Reading substitutions in a minibinder against a bacterial DUF86 protein

The target, a bacterial DUF86 domain-containing protein: MTIDRDRTLANHILDAADAIELFVSELSIVEFAENDLVKSAVVKKFEIIGEAANKLSSSFKEAHSQIPWKDIIGMRNFLIHDYTGIDYEGVWNTIEIHLPRLKDDLEALRYTEEDKLNFS

The starting binder, 74 residues long: DEFYEEFLNEAKKYASPEAYEVLKKKVEKYEKEGGEDAFEKVKERIKKAKKLKEKGIIDNEEFSSILAIIASLL

In silico complex, binder last:
């Protein structure tokens, strides 16, 4: 069903956001800027977020219109296409300001252990 | 105890030798002295990273990077 597909995509977004927080939660912006492995990993997770957001149904995005879907989908292109390298300041601002709001907006859709067991 | 041994075994597989030694010293210190707040955060982060690895959201190299970050914060 379309609802189950959209919820699966939302959970990919939530899981990718969780991974980003694991990579950066104890780092300063200076430590982030100096760590190429972390910067690469974070960009890969934003790719997951953008790809999942792009695949969400129009009805799902309309039902969650408080979320700036166009900005989220375009975000990975902005971060990846920085020809001077990864825009670590832009990435950092996204992580500090926008990522927590996205997680809060989608949190109700997060699968629980009960949801996994109660599919019949 | 068994919980700490399991985490150290995972760290040994995936972290650099320097990161592993730092994490090991921190775990041993916390076991001995009861340094509860920082160690509980380490345990939570490792548990979350393992779940994300099982789901395929992060790969082995990314998991190793998380362990290295944890080790270096100390």
């Amino acid at each position: 069903m379309t609802i189950d597909r959209d919820r699966t995509l939302a959970n990919h977004i939530l899981d990718a956001a969780d991974a980003i927080e694991l990579f950066v939660s104890e780092l300063s912006i200076v430590e982030f800027a100096e760590n190429d492995l972390v910067k690469s990993a974070v960009v890969k997770k934003f790719e997951i977020i953008g790809e999942a957001a792009n695949k969400l149904s129009s009805s799902f995005k309309e039902a969650h219109s408080q979320i700036p879907w166009k900005d989220i989908i375009g975000m990975r292109n902005f971060l990846i296409h920085d020809y001077t390298g990864i825009d670590y300041e832009g990435v950092w601002n996204t992580i500090e300001i926008h990522l927590p709001r996205l997680k809060d907006d989608l949190e109700a859709l997060r699968y629980t252990e009960e949801d996994k067991l109660n599919f019949s | 105890d068994e919980f700490y041994e399991e985490f150290l075994n995972e760290a040994k597989k995936y972290a650099s030798p320097e990161a592993y030694e730092v994490l090991k010293k921190k775990v041993e210190k916390y076991e001995k002295e009861g340094g509860e707040d920082a160690f509980e955060k380490v345990k939570e982060r490792i548990k979350k990273a393992k779940k994300l690895k099982e789901k395929g959201i992060i790969d082995n190299e990314e998991f190793s990077s998380i362990l290295a970050i944890i080790a270096s914060l100390l």

The site is a largely helical surface where the target's nonpolar A19, L22 and F23 lie among the charged D15, D18, E26 and K45. The binder meets it with its third and fourth helices and the loop between them. Every structure and outcome here is computed, and none has been measured. Substitutions always refer to the binder, and the starting design is the first lead.

Would you expect I58T+E62R to help the binder engage the target? No, it should hinder engagement severely. In the current lead, loop residue I58 touches the target's F23, while E62 in helix 4 meets F23 and A41 and forms a salt bridge with target K45. The variant has no reliable docked structure, and either substitution could be responsible.

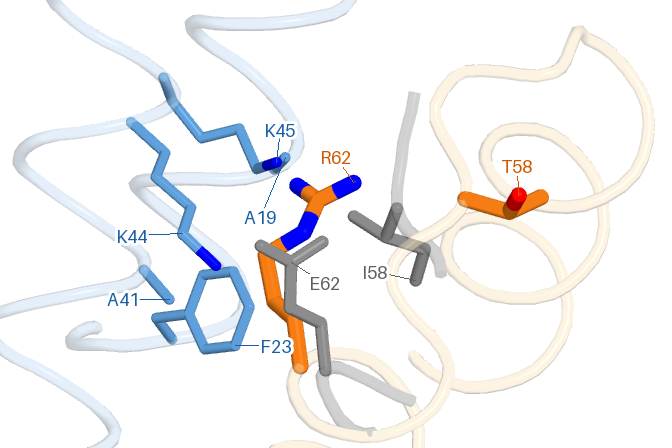
I58T+E62R overlaid on the earlier pose near target F23, A41 and K45, with old side chains gray, new ones orange and target residues blue. The close-ups each come from a single predicted structure, whose polar contacts are dashed; the discussion ignores those that don't recur across predictions.

Is L52H+K55I predicted to bind more strongly than the current lead? No, far more weakly. In helix 3, L52 lies against the target's D15, D18 and A19, and K55 pairs with D15. The model cannot place this variant with confidence, plausibly because a nonpolar contact and a charge pair are disturbed together.

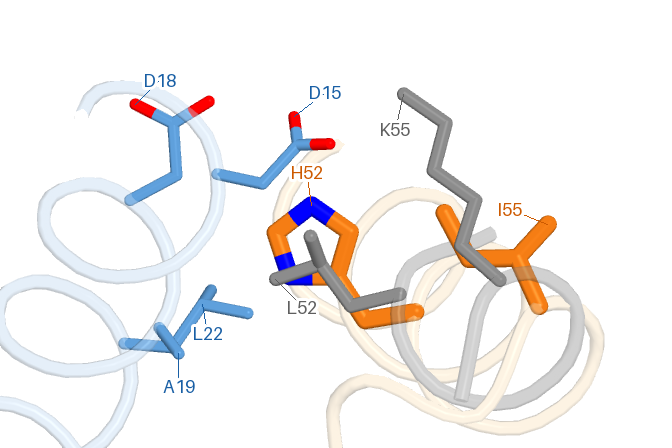
L52H+K55I overlaid on the earlier pose near target D15, D18 and A19.

Does predicted binding go up, down or stay flat after E62R alone? Sharply down. This substitution is enough to leave the binding mode unresolved. Arginine puts a positive charge where glutamate paired with the target's K45, so attraction probably turns into repulsion.

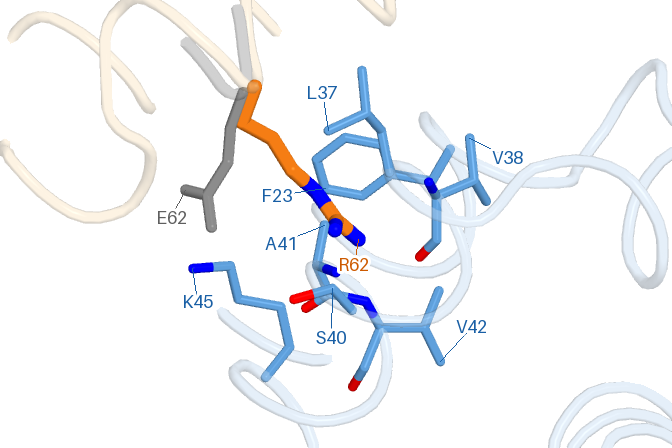
E62R overlaid on the earlier pose near target F23, A41 and K45.

Should E62L+I69F improve engagement? No, it should hinder it greatly, and no dependable pose emerges. Leucine cannot keep the salt bridge to target K45, while phenylalanine adds bulk where I69, in helix 4, touched target F23. Their effects cannot be separated.

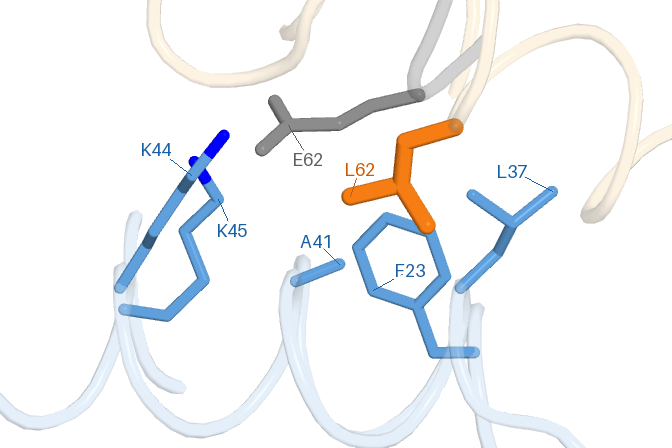
E62L overlaid on the earlier pose near target F23, A41 and K45.

Is R45F+E62Q a stronger binder in the model? No, it is much weaker, with no settled placement. R45 in helix 3 had rested against the target's L22 and hydrogen-bonded to its backbone and to S25. Phenylalanine cannot make those bonds, and glutamine keeps roughly the shape of E62 without its charge. Either loss may matter.

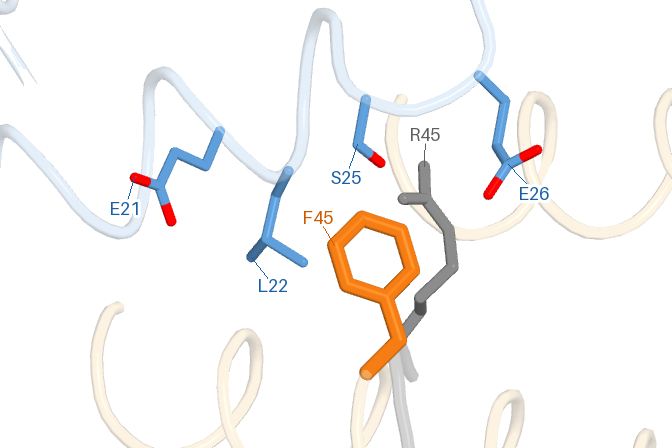
R45F overlaid on the earlier pose near target L22, S25 and E26.

Up, down or flat: predicted binding after K51R? Flat. Neither lysine nor arginine at this helix 3 position keeps a lasting contact with the target, so there seems little to gain or lose.

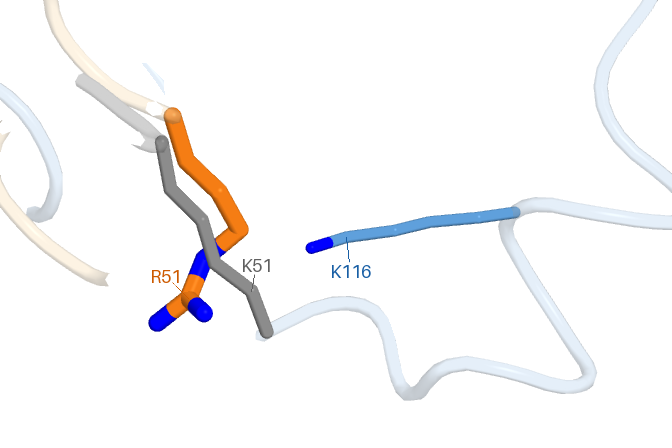
K51R shown with target K116.

Would you expect I69M to help? No, modelled engagement seems unaffected. Methionine keeps the contact with target F23 and also reaches L27 and V38. The wider reach brings no clear benefit, so the substitution is not kept.

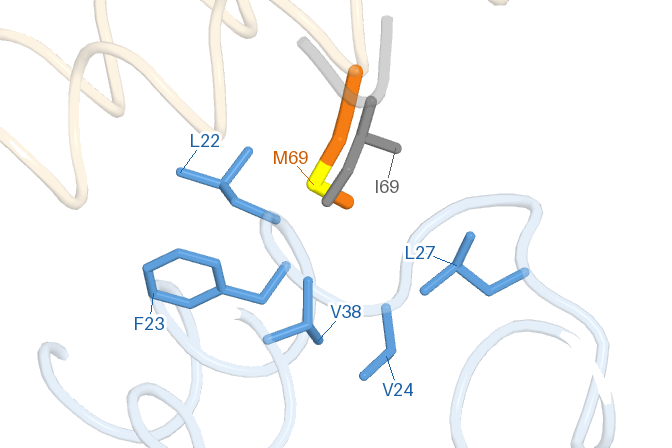
I69M shown with target F23, L27 and V38.

Is K55P+I69M expected to outbind the current lead? No, it comes out far weaker and cannot be docked convincingly. Since I69M alone is tolerated, K55P is the likely cause. Proline removes the salt bridge to target D15 and may also distort the end of helix 3.

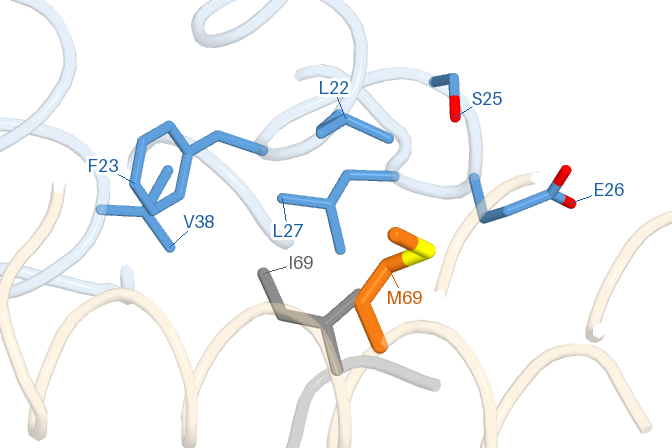
I69M overlaid on the earlier pose near target F23, L27 and V38.

Which way does predicted binding move after S65I+L73A? Up, and this variant becomes the current lead. In helix 4, S65 only grazes the target's F23 and L37, whereas isoleucine sits against both, and alanine at 73 still touches target E26. Elsewhere, R45 loses its hydrogen bond to target S25, and E62 its contact with A41. Better covering of nonpolar surface is a plausible explanation, though neither substitution is tested alone.

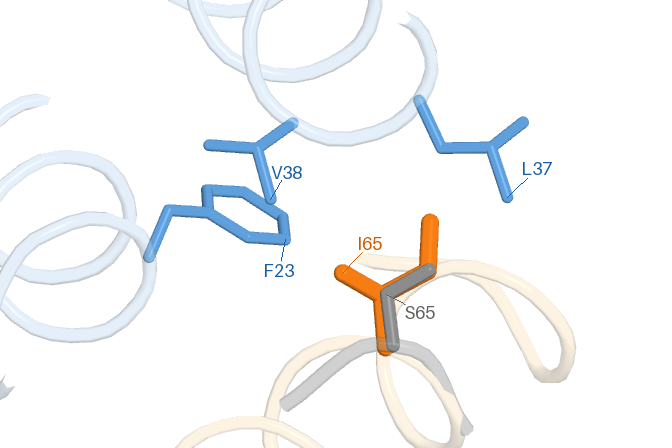
S65I shown with target F23, L37 and V38.

Should A73N help the binder engage? No, predicted engagement is about the same. Asparagine touches the target's E26 just as alanine does, suggesting that this position near the chain's end is undemanding. A73 stays.

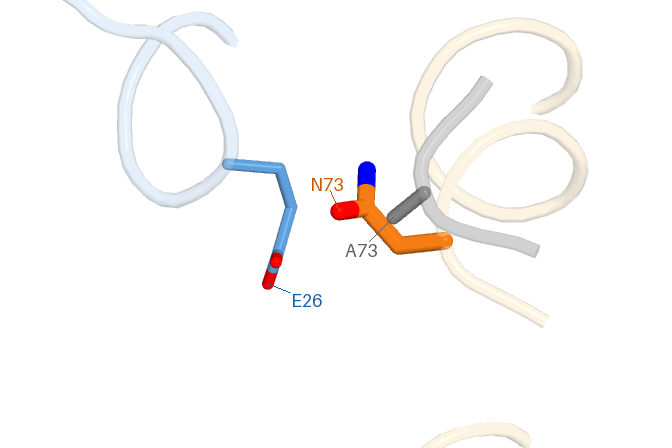
A73N shown with target E26.

Is E61D+I65L modelled as a stronger binder than the current lead? No, they are roughly equivalent. Shortening E61 in helix 4 removes a glancing contact with target L37, while leucine at 65 keeps F23 and L37 and adds V38. Either nonpolar side chain appears to suit this patch, and the lead is unchanged.

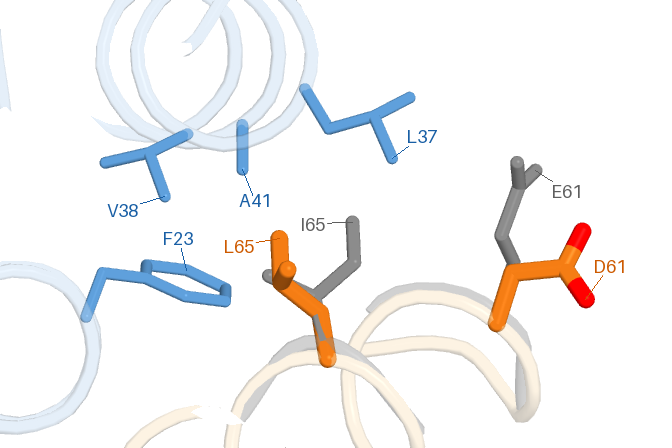
E61D+I65L shown with target F23, L37 and V38.

Up, down or flat: computed binding after R45M? Flat, so R45 stays. In the current lead, R45 touches the target's L22 and forms a salt bridge with E26. Methionine keeps only L22, but the binder's K41 now pairs with E26, which may compensate.

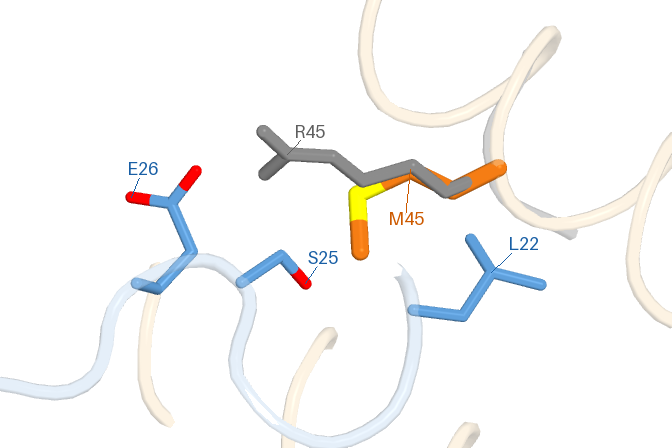
R45M shown with target L22, S25 and E26.

Would you expect L52Y to improve engagement? No, it should hinder it badly. Tyrosine touches the target's D18 and L22, giving up leucine's contacts with D15 and A19. Although I69 gains target L27, K55 loses its salt bridge to D15 and I65 comes away from F23. The ring probably fits poorly in leucine's space and shifts the wider interface.

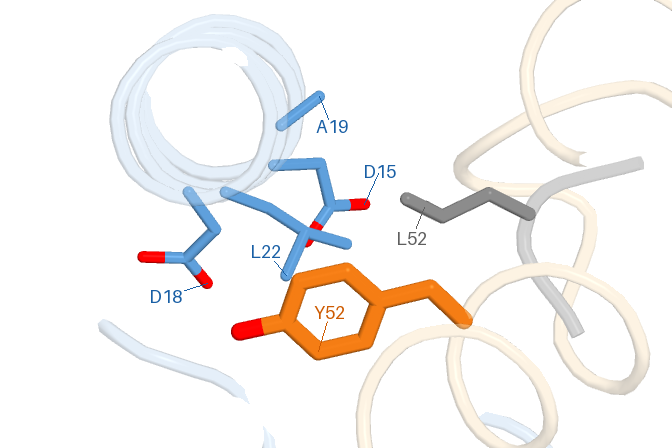
L52Y shown with target D15, D18, A19 and L22.

Is L52E+I65V predicted to be the stronger binder? No, it is far weaker, and its position on the target is uncertain. Glutamate brings negative charge beside the target's D15 and D18, while valine offers F23 and L37 less surface than isoleucine. Repulsion is a reasonable suspect, but the pair does not isolate it.

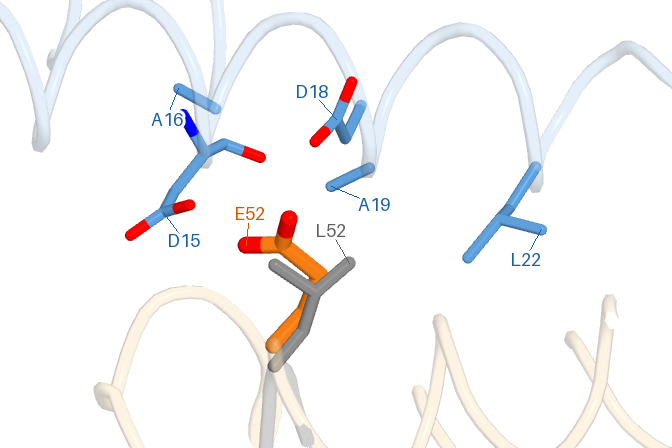
L52E overlaid on the earlier pose near target D15, D18 and A19.

Does predicted binding rise, fall or hold after S72K? It rises, and the variant becomes the current lead. Serine at this helix 4 position has no persistent target contact. Lysine lies along the target's E26 and L27 and forms a salt bridge with E31, while I69 also gains L27. A long, positive side chain seems well matched to this acidic edge.

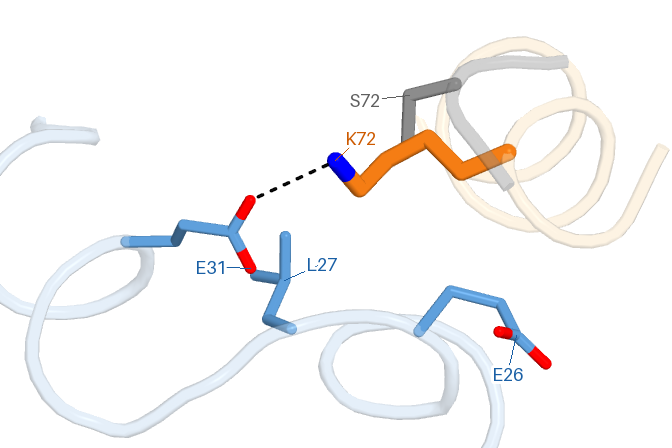
S72K shown with target E26, L27 and E31.

Should I57Y+E62L help engagement? No, it should hinder it severely, and the model finds no trustworthy arrangement. In the binder's loop, I57 had touched target D15 and hydrogen-bonded through its backbone to target K45. Tyrosine may crowd that spot, and leucine again removes the acidic partner of the same lysine, so the cause stays ambiguous.

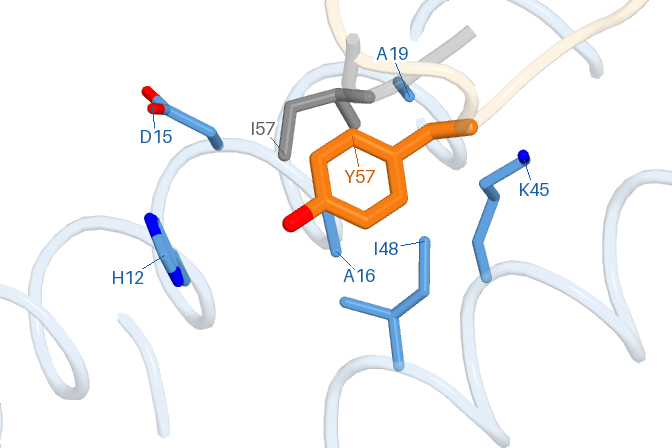
I57Y overlaid on the earlier pose near target D15, K45 and I48.

Is R45K+I66M expected to bind more strongly than the current lead? Yes, and both substitutions are kept. Lysine at binder position 45 preserves the contact with target L22 and the salt bridge to E26. In helix 4, methionine retains isoleucine's contacts with L22 and F23 and extends to A19. The binder's Y14 also gains target L37, while I69 leaves F23. Fuller nonpolar packing may explain the gain, but neither substitution can take sole credit.

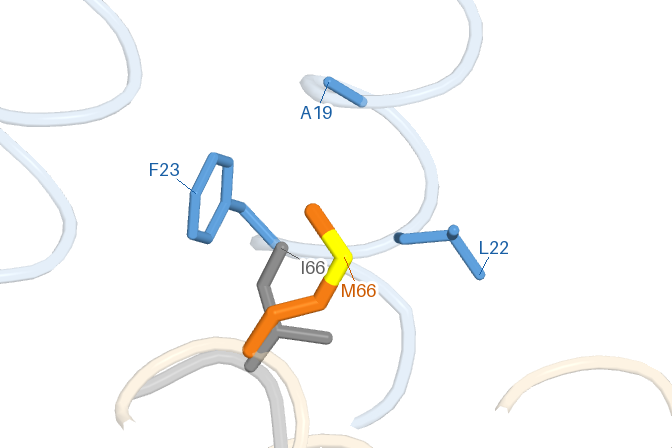
I66M shown with target A19, L22 and F23.

This last variant is the best overall. It carries R45K+S65I+I66M+S72K+L73A, has a confidently modelled interface and is predicted to bind far better than the start.

Its sequence: DEFYEEFLNEAKKYASPEAYEVLKKKVEKYEKEGGEDAFEKVKEKIKKAKKLKEKGIIDNEEFSIMLAIIAKAL

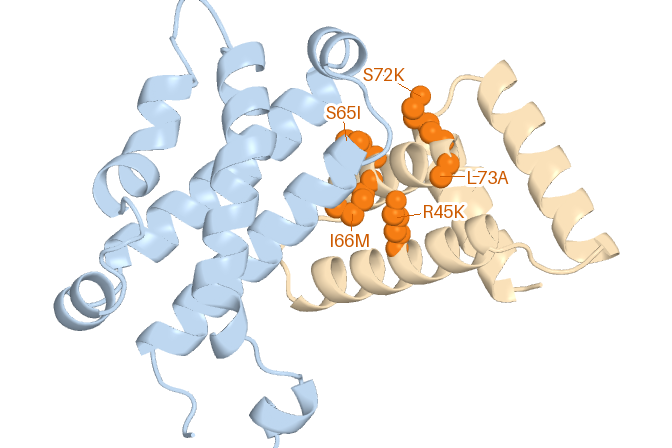
The final complex, with the target pale blue, the binder pale orange and side chains that differ from the start as orange spheres.

The predictions favor a nonpolar center ringed by complementary charges. The target's A19, L22 and F23 are covered by binder L52, I58, I65 and M66, with I69 alongside at L27 and V38. Leucine is favored at 52, isoleucine or leucine at 65, and methionine at 66, although that last comes paired with R45K. Around this center, binder E62 supplies a negative charge and I57 a backbone hydrogen bond for target K45. Binder lysines at 55, 48, 45 and 72 meet the target's D15, D18, E26 and E31, respectively, though K48 also sits near the like charge of target K103. Binder positions 45, 51 and 73 allow some latitude.

The clearest things to avoid are a positive charge at 62, a bulky ring at 52 and, probably, proline at 55. Every variant that replaces L52, K55 or E62 is predicted to bind far worse, though most carry a second substitution, so those residues are the safest to keep.